The target was CyaY, an iron-sulfur cluster assembly protein from Albidiferax ferrireducens. The site lay across its beta strands and the neighboring loops and helical residues, and the binder was an 86-residue minibinder.

Target sequence: MNDLEFMDRAENLLKAVETSCDRINDQTLADIDSQRVGSMVTLVFSNKSQIVINLQKPLHEIWLAAKSGGYHYKFDNKQWLDTKGQGEFFANLSRCASEQAGCPLVLNS

Starting binder: SDEAEFARRLKKAIAEALASGKKQVFTFRAKDAKEPSTITVTPLKEELSVTVRDKKGREFTASAPKEVDLDDLPPMMWAGYLNLQQ

Folding the sequences together gives this model.
Amino acid sequence: MNDLEFMDRAENLLKAVETSCDRINDQTLADIDSQRVGSMVTLVFSNKSQIVINLQKPLHEIWLAAKSGGYHYKFDNKQWLDTKGQGEFFANLSRCASEQAGCPLVLNS
Amino acid sequence: SDEAEFARRLKKAIAEALASGKKQVFTFRAKDAKEPSTITVTPLKEELSVTVRDKKGREFTASAPKEVDLDDLPPMMWAGYLNLQQ
Repeated sequence: MNDLEFMDRAENLLKAVETSCDRINDQTLADIDSQRVGSMVTLVFSNKSQIVINLQKPLHEIWLAAKSGGYHYKFDNKQWLDTKGQGEFFANLSRCASEQAGCPLVLNS
Repeated sequence: SDEAEFARRLKKAIAEALASGKKQVFTFRAKDAKEPSTITVTPLKEELSVTVRDKKGREFTASAPKEVDLDDLPPMMWAGYLNLQQ
């Protein structure tokens, strides 16, 4: 994967996160403030905890910082997978967001 | 802002850790915080590790290869700092 393909796929991931937050806010009582600065999305939950999602272009990785810890993802031709084998990006993001919101949430592509 | 000051101090610590090869440590206290937290930047062979530790011993750690864009670490570590305040 070259840099241009990485940036395109990563941008689509960030947009999907933002869209998921809008849907969650429209459909649930969870109030997730999504903030975008360049290649970074910050989610702020009603309890003031945060999730940060950021791009690492030199590594072709997506980074996720949540209350439970920090996670790194690489694209495998189909989806973004944890570099330590701990699952798919949106599944892990949904778990972290659900924990920080205090209710079941789904974020997807 | 507290976030901007945290980022400034962390970027300085990262630069010094990379230049010296030595661990860097500083304390940080947001305006609303009752206690300072300790931030440690540890240069390792292939990566750099950053830990925020509060007075109760709770921690958040992230690591990155040394060639990473250093502007990306401060927002992640700031989120870690805030999440420990919860």

All structures and binding effects here were computed with a model, and none was measured.

In the starting complex, the binder's helix 2 placed D72 against target N54 and Q56, and M76 against target W63 and A65. Its strand 4 reached target G69 and W63. Below, residues belong to the binder unless marked as the target's.

## Mutant 1: A62N, D72I, M76Q

Combining A62N, D72I and M76Q gave a far better predicted binder. On strand 4, A62 had made no lasting contact, whereas N62 lay against target W63 and hydrogen-bonded to target H72. On helix 2, I72 traded the aspartate's hydrogen bonds for a backbone bond to target N54 and packing on target N54, L55, Q56 and W63. Q76 kept the methionine's contacts and added hydrogen bonds to target N54 and the backbone of target V52.

Pairing these polar groups probably helped, though no single mutation could be credited. All three were carried forward.

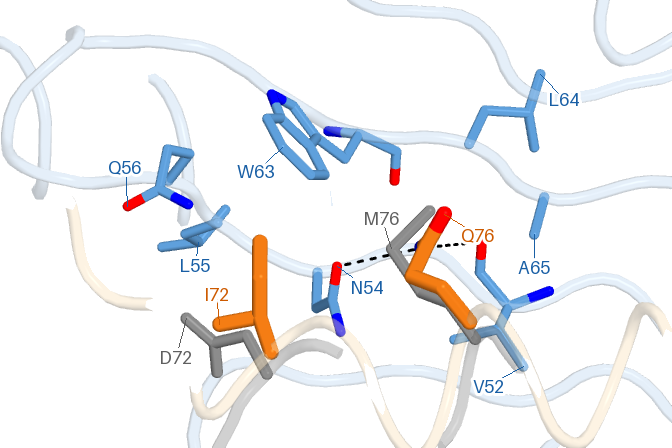
M76Q and D72I, with old side chains in gray, new ones in orange, and target residues including V52, N54, Q56 and W63 in blue. In every panel, a dashed line is a polar contact in that particular model; a bond that most other predictions lack is treated as absent in the text.

## Mutant 2: V68H, L82Y, Q86V

With V68H, L82Y and Q86V, the design ranked far worse and was discarded. Loop residue V68 had rested on target Q56 and L59, L82 of helix 2 on target Q50, and the terminal Q86 on target S49. The mutant could not be placed reliably on the target, so its contacts offered no explanation.

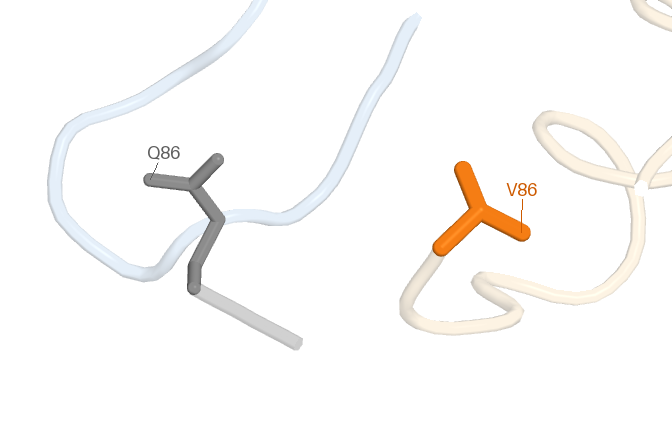
Q86V, with the old binder overlaid on the new pose and no target residue near enough to draw.

## Mutant 3: E46D, P75A

E46D with P75A was predicted to be deleterious. Position 46 made no stable target contact in either form. In helix 2, P75 had leaned on target M40, which alanine only grazed, and nearby I72 lost its backbone bond to target N54. The helix may have sat less snugly, but the two mutations could not be separated. Neither was kept.

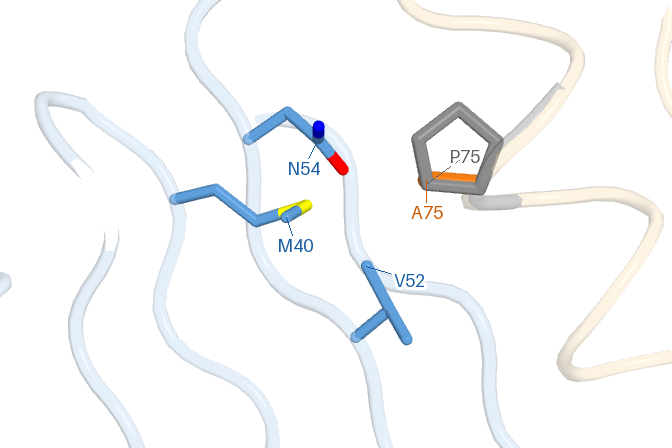
P75A beside target M40, V52 and N54.

## Mutant 4: P74A

P74A ranked slightly better and became the best design so far. Neither residue at this helix 2 position had a steady target partner. However, Q76 gained a hydrogen bond to the backbone of target A65, while N62 and V68 lost some packing. Proline restricts the backbone, so removing it may have let the helix settle differently.

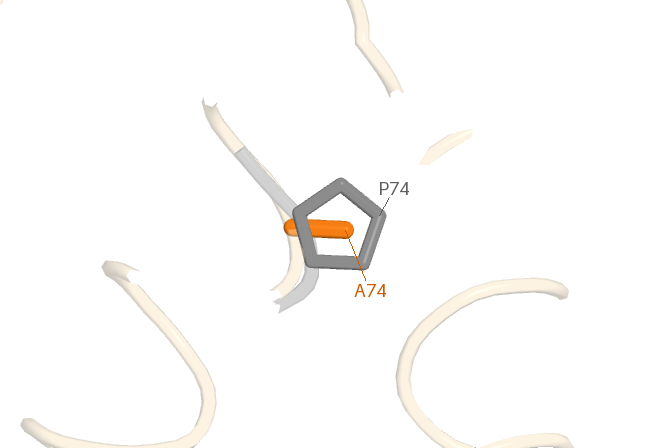
P74A, with no target residue close enough to show.

## Mutant 5: Q76F

Q76F was expected to reduce affinity and was dropped. Glutamine had hydrogen-bonded to target N54 and to the backbone of target V52, W63 and A65. Phenylalanine packed against target W63, L64, A65 and G70 but made none of those bonds. An amide can both donate and accept hydrogen bonds, which apparently suited this spot better than extra hydrophobic surface.

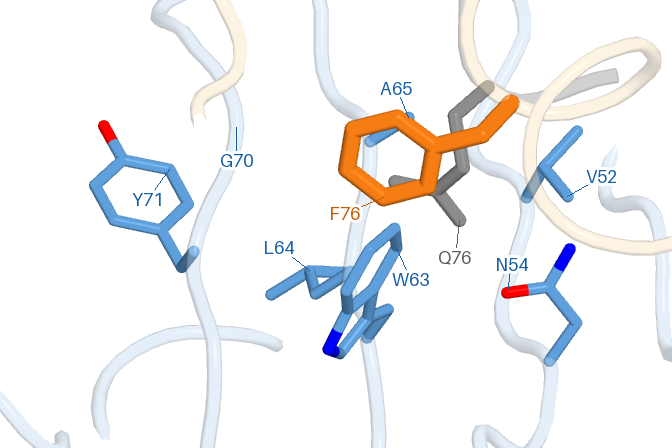
Q76F among target V52, N54, W63, L64, A65 and G70.

## Mutant 6: I72D, Q76M

Restoring two starting residues, I72D and Q76M, produced a far poorer predicted binder. D72 held the backbone bond to target N54 but gave up the packing on target N54, L55 and Q56. M76 touched target V52, W63, L64 and A65 without glutamine's hydrogen bonds. Either loss could have mattered, and I72 and Q76 both stayed.

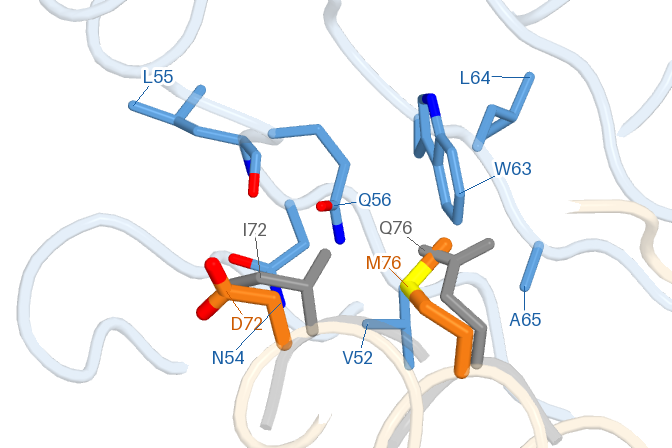
Q76M and I72D with target V52, N54, Q56, W63 and A65.

## Mutant 7: P75A

On its own, P75A was predicted to be beneficial, and it was carried forward. Alanine again only brushed target M40, and I72 again lost its backbone bond to target N54. This time, though, N62 gained packing on target W63, V68 on target Q56, and D69 on target P58.

Mutant 3 had included E46D and still had P74. Either difference could explain the reversal, so a mutation from a rejected pair can merit a separate test.

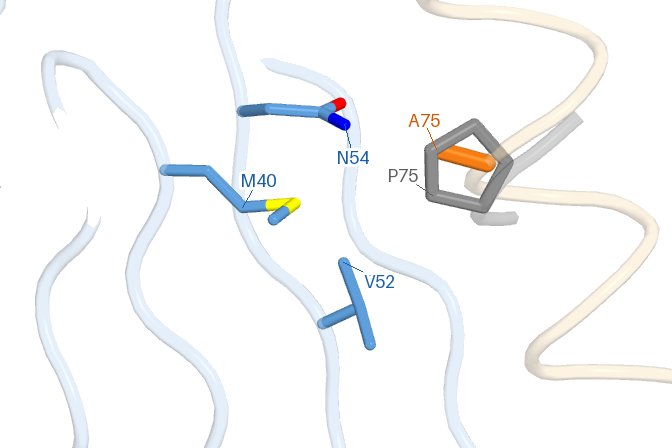
P75A next to target M40, V52 and N54.

## Mutant 8: Q76F, L82H

The pair Q76F and L82H ranked slightly worse and was not retained. F76 once more exchanged hydrogen bonds for packing. Farther along helix 2, L82 had only skimmed target Q50, whereas H82 packed against it and bonded to the backbone of target K48. That may have offset part of the cost, but L82H was never tested alone.

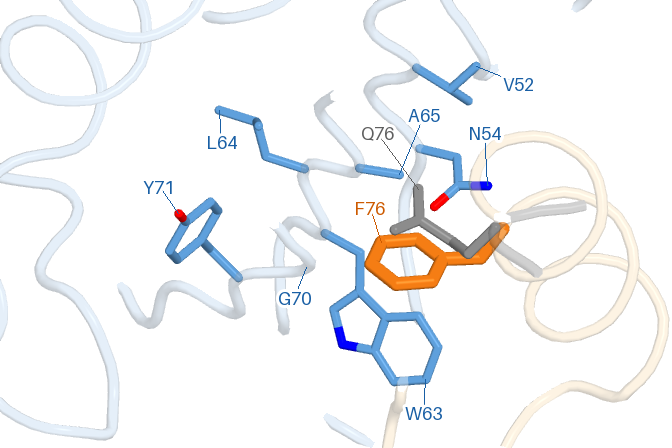
Q76F surrounded by target V52, N54, W63, A65 and G70.

## Mutant 9: Q86D

Q86D was predicted to be neutral, so glutamine remained. The last residue of the chain swapped its packing on target K48 and S49 for a salt bridge to target K67. Charged groups at a chain end are usually well hydrated, and the ion pair may have merely compensated for the lost contacts.

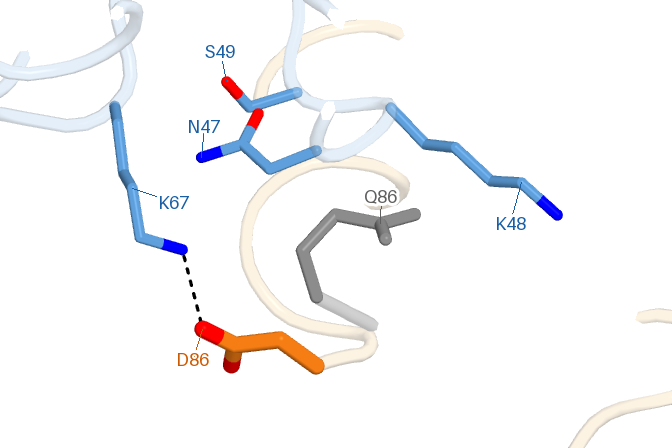
Q86D near target N47, K48, S49 and K67.

## Mutant 10: F60I, E67S, Q86L

Together, F60I, E67S and Q86L were predicted to destabilize the complex, and none was kept. On strand 4, F60 had covered target A65, G69 and G70, a patch that isoleucine hardly reached. Loop position 67 stayed marginal near target P58, and L86 preserved the contacts with target K48 and S49. Elsewhere, N83 lost a backbone bond to target K67. Position 60 looked the likeliest cause, although this mutant did not isolate it.

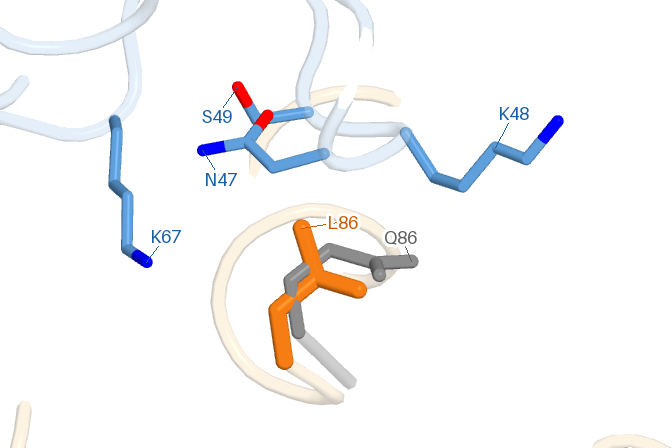
Q86L alongside target N47, K48, S49 and K67.

## Mutant 11: I72D

I72D alone ranked about the same as the best design so far and was not adopted. Aspartate lost isoleucine's packing on target N54, L55 and Q56, while the backbone bond to target N54 returned. This tolerance pointed to Q76M as the main liability in mutant 6, with the caveat that position 75 had changed since.

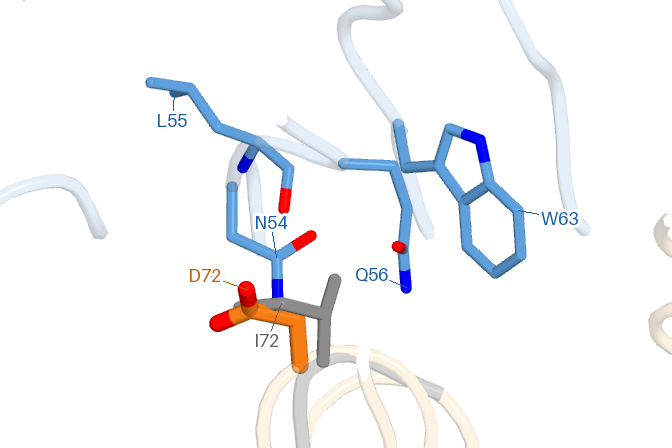
I72D facing target N54, L55, Q56 and W63.

## Mutant 12: F60N, L82T

F60N plus L82T was expected to reduce affinity sharply, and the pair was rejected. N60 made only glancing contact around target G69 and G70, and T82, like leucine, scarcely met target Q50. Packing on target W63, P58 and L55 also fell away elsewhere. Loss of the aromatic ring was a plausible cause, since glycines leave backbone exposed for a flat side chain to lie on.

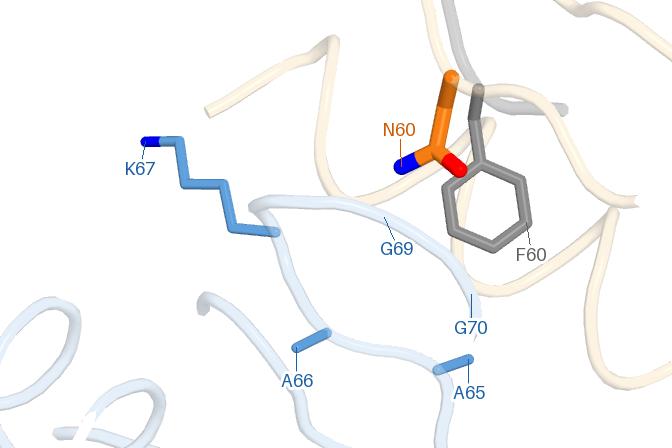
F60N with target A65, A66, K67, G69 and G70.

## Mutant 13: N62T

N62T left predicted binding essentially unchanged. Threonine still lay against target W63 but lacked the hydrogen bond to target H72, while E67 and Q76 picked up contacts with target L59 and N54, respectively. The bond therefore seemed dispensable or easily compensated. N62 stayed.

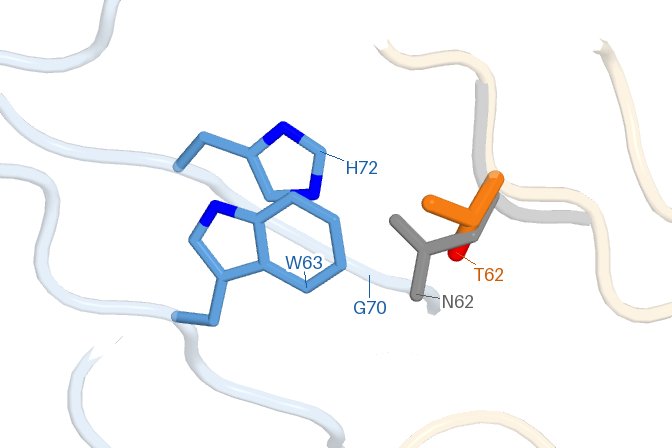
N62T beside target W63, G70 and H72.

## Mutant 14: N62S, I72W

A far poorer predicted binder resulted from N62S with I72W, and it was set aside. N62 had engaged target W63 and H72, and I72 target N54, L55 and Q56. No trustworthy binding arrangement emerged for the mutant. Tryptophan may have been too bulky, but there were no contacts to confirm that or to exclude an effect of serine.

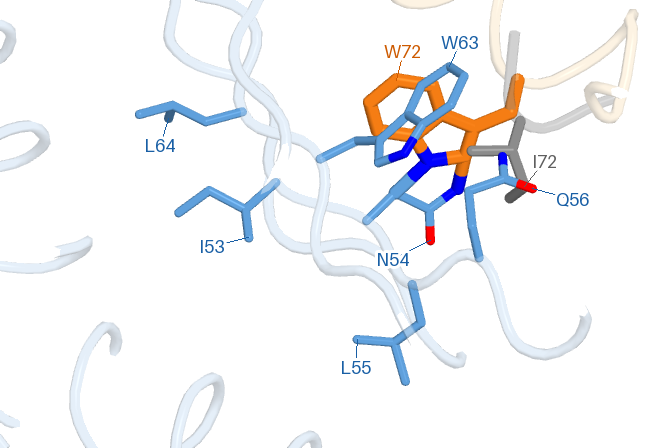
I72W with target N54, L55, Q56 and W63.

## Mutant 15: K55A, V68A

Two loop mutations, K55A and V68A, were predicted to stabilize the complex, and both were carried forward. Position 55 had no persistent target contact before or after. V68 had packed on target Q56 and W63, which alanine only grazed, and N62 lost its packing on target W63. The contacts did not explain the gain.

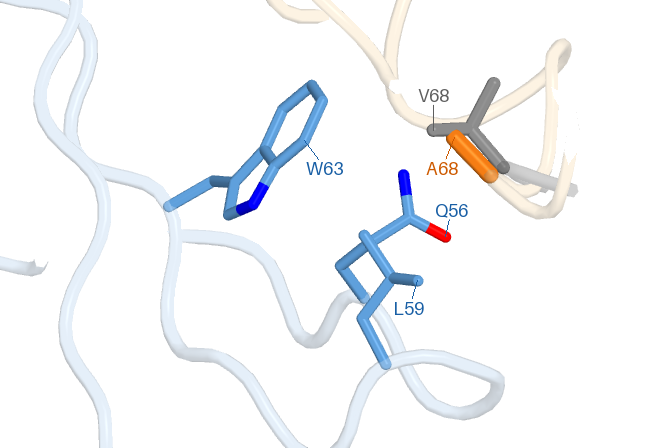
V68A near target Q56, L59 and W63.

## Mutant 16: I72M

The predicted effect of I72M was neutral, and isoleucine was retained. Methionine kept the packing on target N54 and regained the backbone bond to it, but let go of target Q56. Gains and losses elsewhere appeared to balance. As with aspartate, a different side chain was accommodated here.

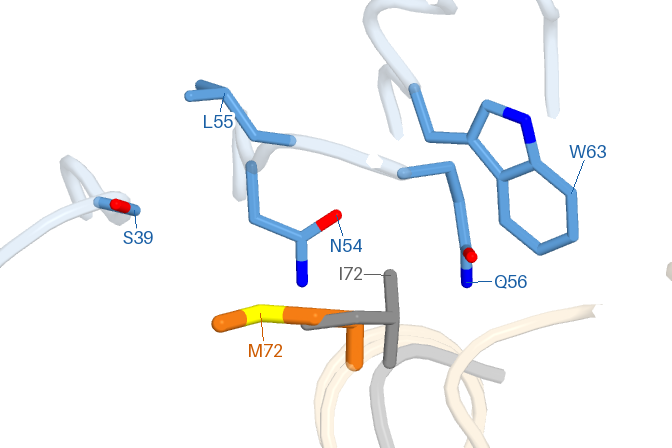
I72M among target S39, N54, L55, Q56 and W63.

## Mutant 17: F60I

By itself, F60I ranked worse and was dropped. The ring's packing on target A65, G69 and G70 gave way to faint contact with target A66, K67 and G69. A new backbone bond from S63 to target H72 evidently did not compensate. This isolated position 60 and supported the idea that a shorter, branched side chain could not cover the patch.

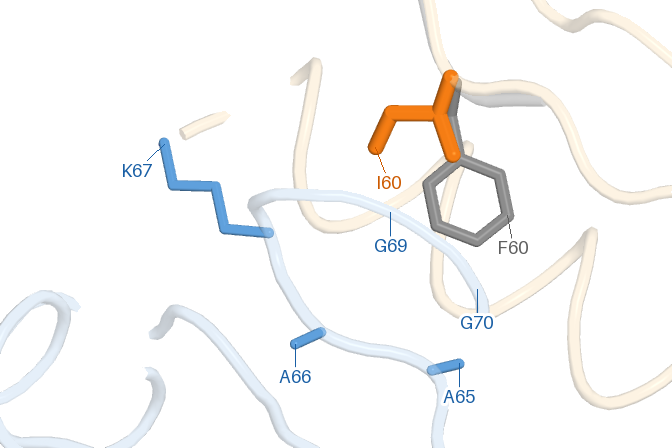
F60I against target A65, A66, K67, G69 and G70.

## The final design and what the target favored

Mutant 15 was the best design overall, carrying K55A, A62N, V68A, D72I, P74A, P75A and M76Q. It ranked far better than the start, and its interface was predicted with confidence.

Final binder: SDEAEFARRLKKAIAEALASGKKQVFTFRAKDAKEPSTITVTPLKEELSVTVRDAKGREFTNSAPKEADLDILAAQMWAGYLNLQQ

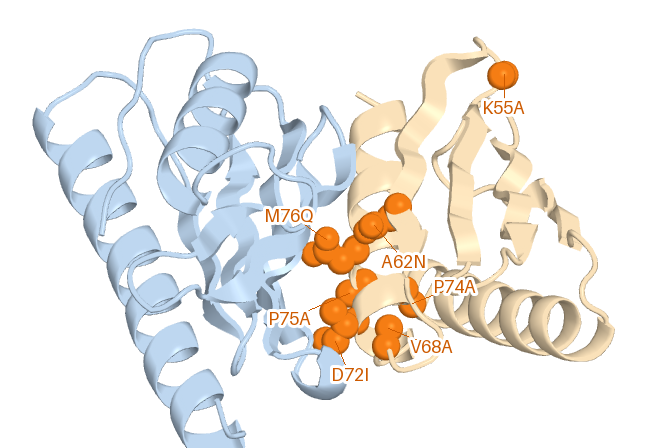
The final complex, with the target in pale blue, the binder in pale orange, and side chains that differ from the start as orange spheres.

The predictions favored two anchors: glutamine at 76, hydrogen-bonding to target N54 and the backbone of target V52, W63 and A65, and phenylalanine at 60, lying over target A65, G69 and G70. Around them, D69 met target Q56 and P58, L73 target W63, A79 target V52, and N83 target Q50 and K67, though these supporting positions were never mutated.

There was more latitude at 62 (asparagine or threonine), 72 (isoleucine, methionine or aspartate) and 86 (glutamine or aspartate). Alanine was slightly preferred to proline at 74 and, with that in place, plainly preferred at 75. Alanines at 55 and 68 were favored as a pair.

The predictions argued against hydrophobic replacements at 76 and smaller, nonaromatic residues at 60. They also strongly disfavored N62S with I72W, and V68H with L82Y and Q86V, without showing which mutations in those sets were responsible.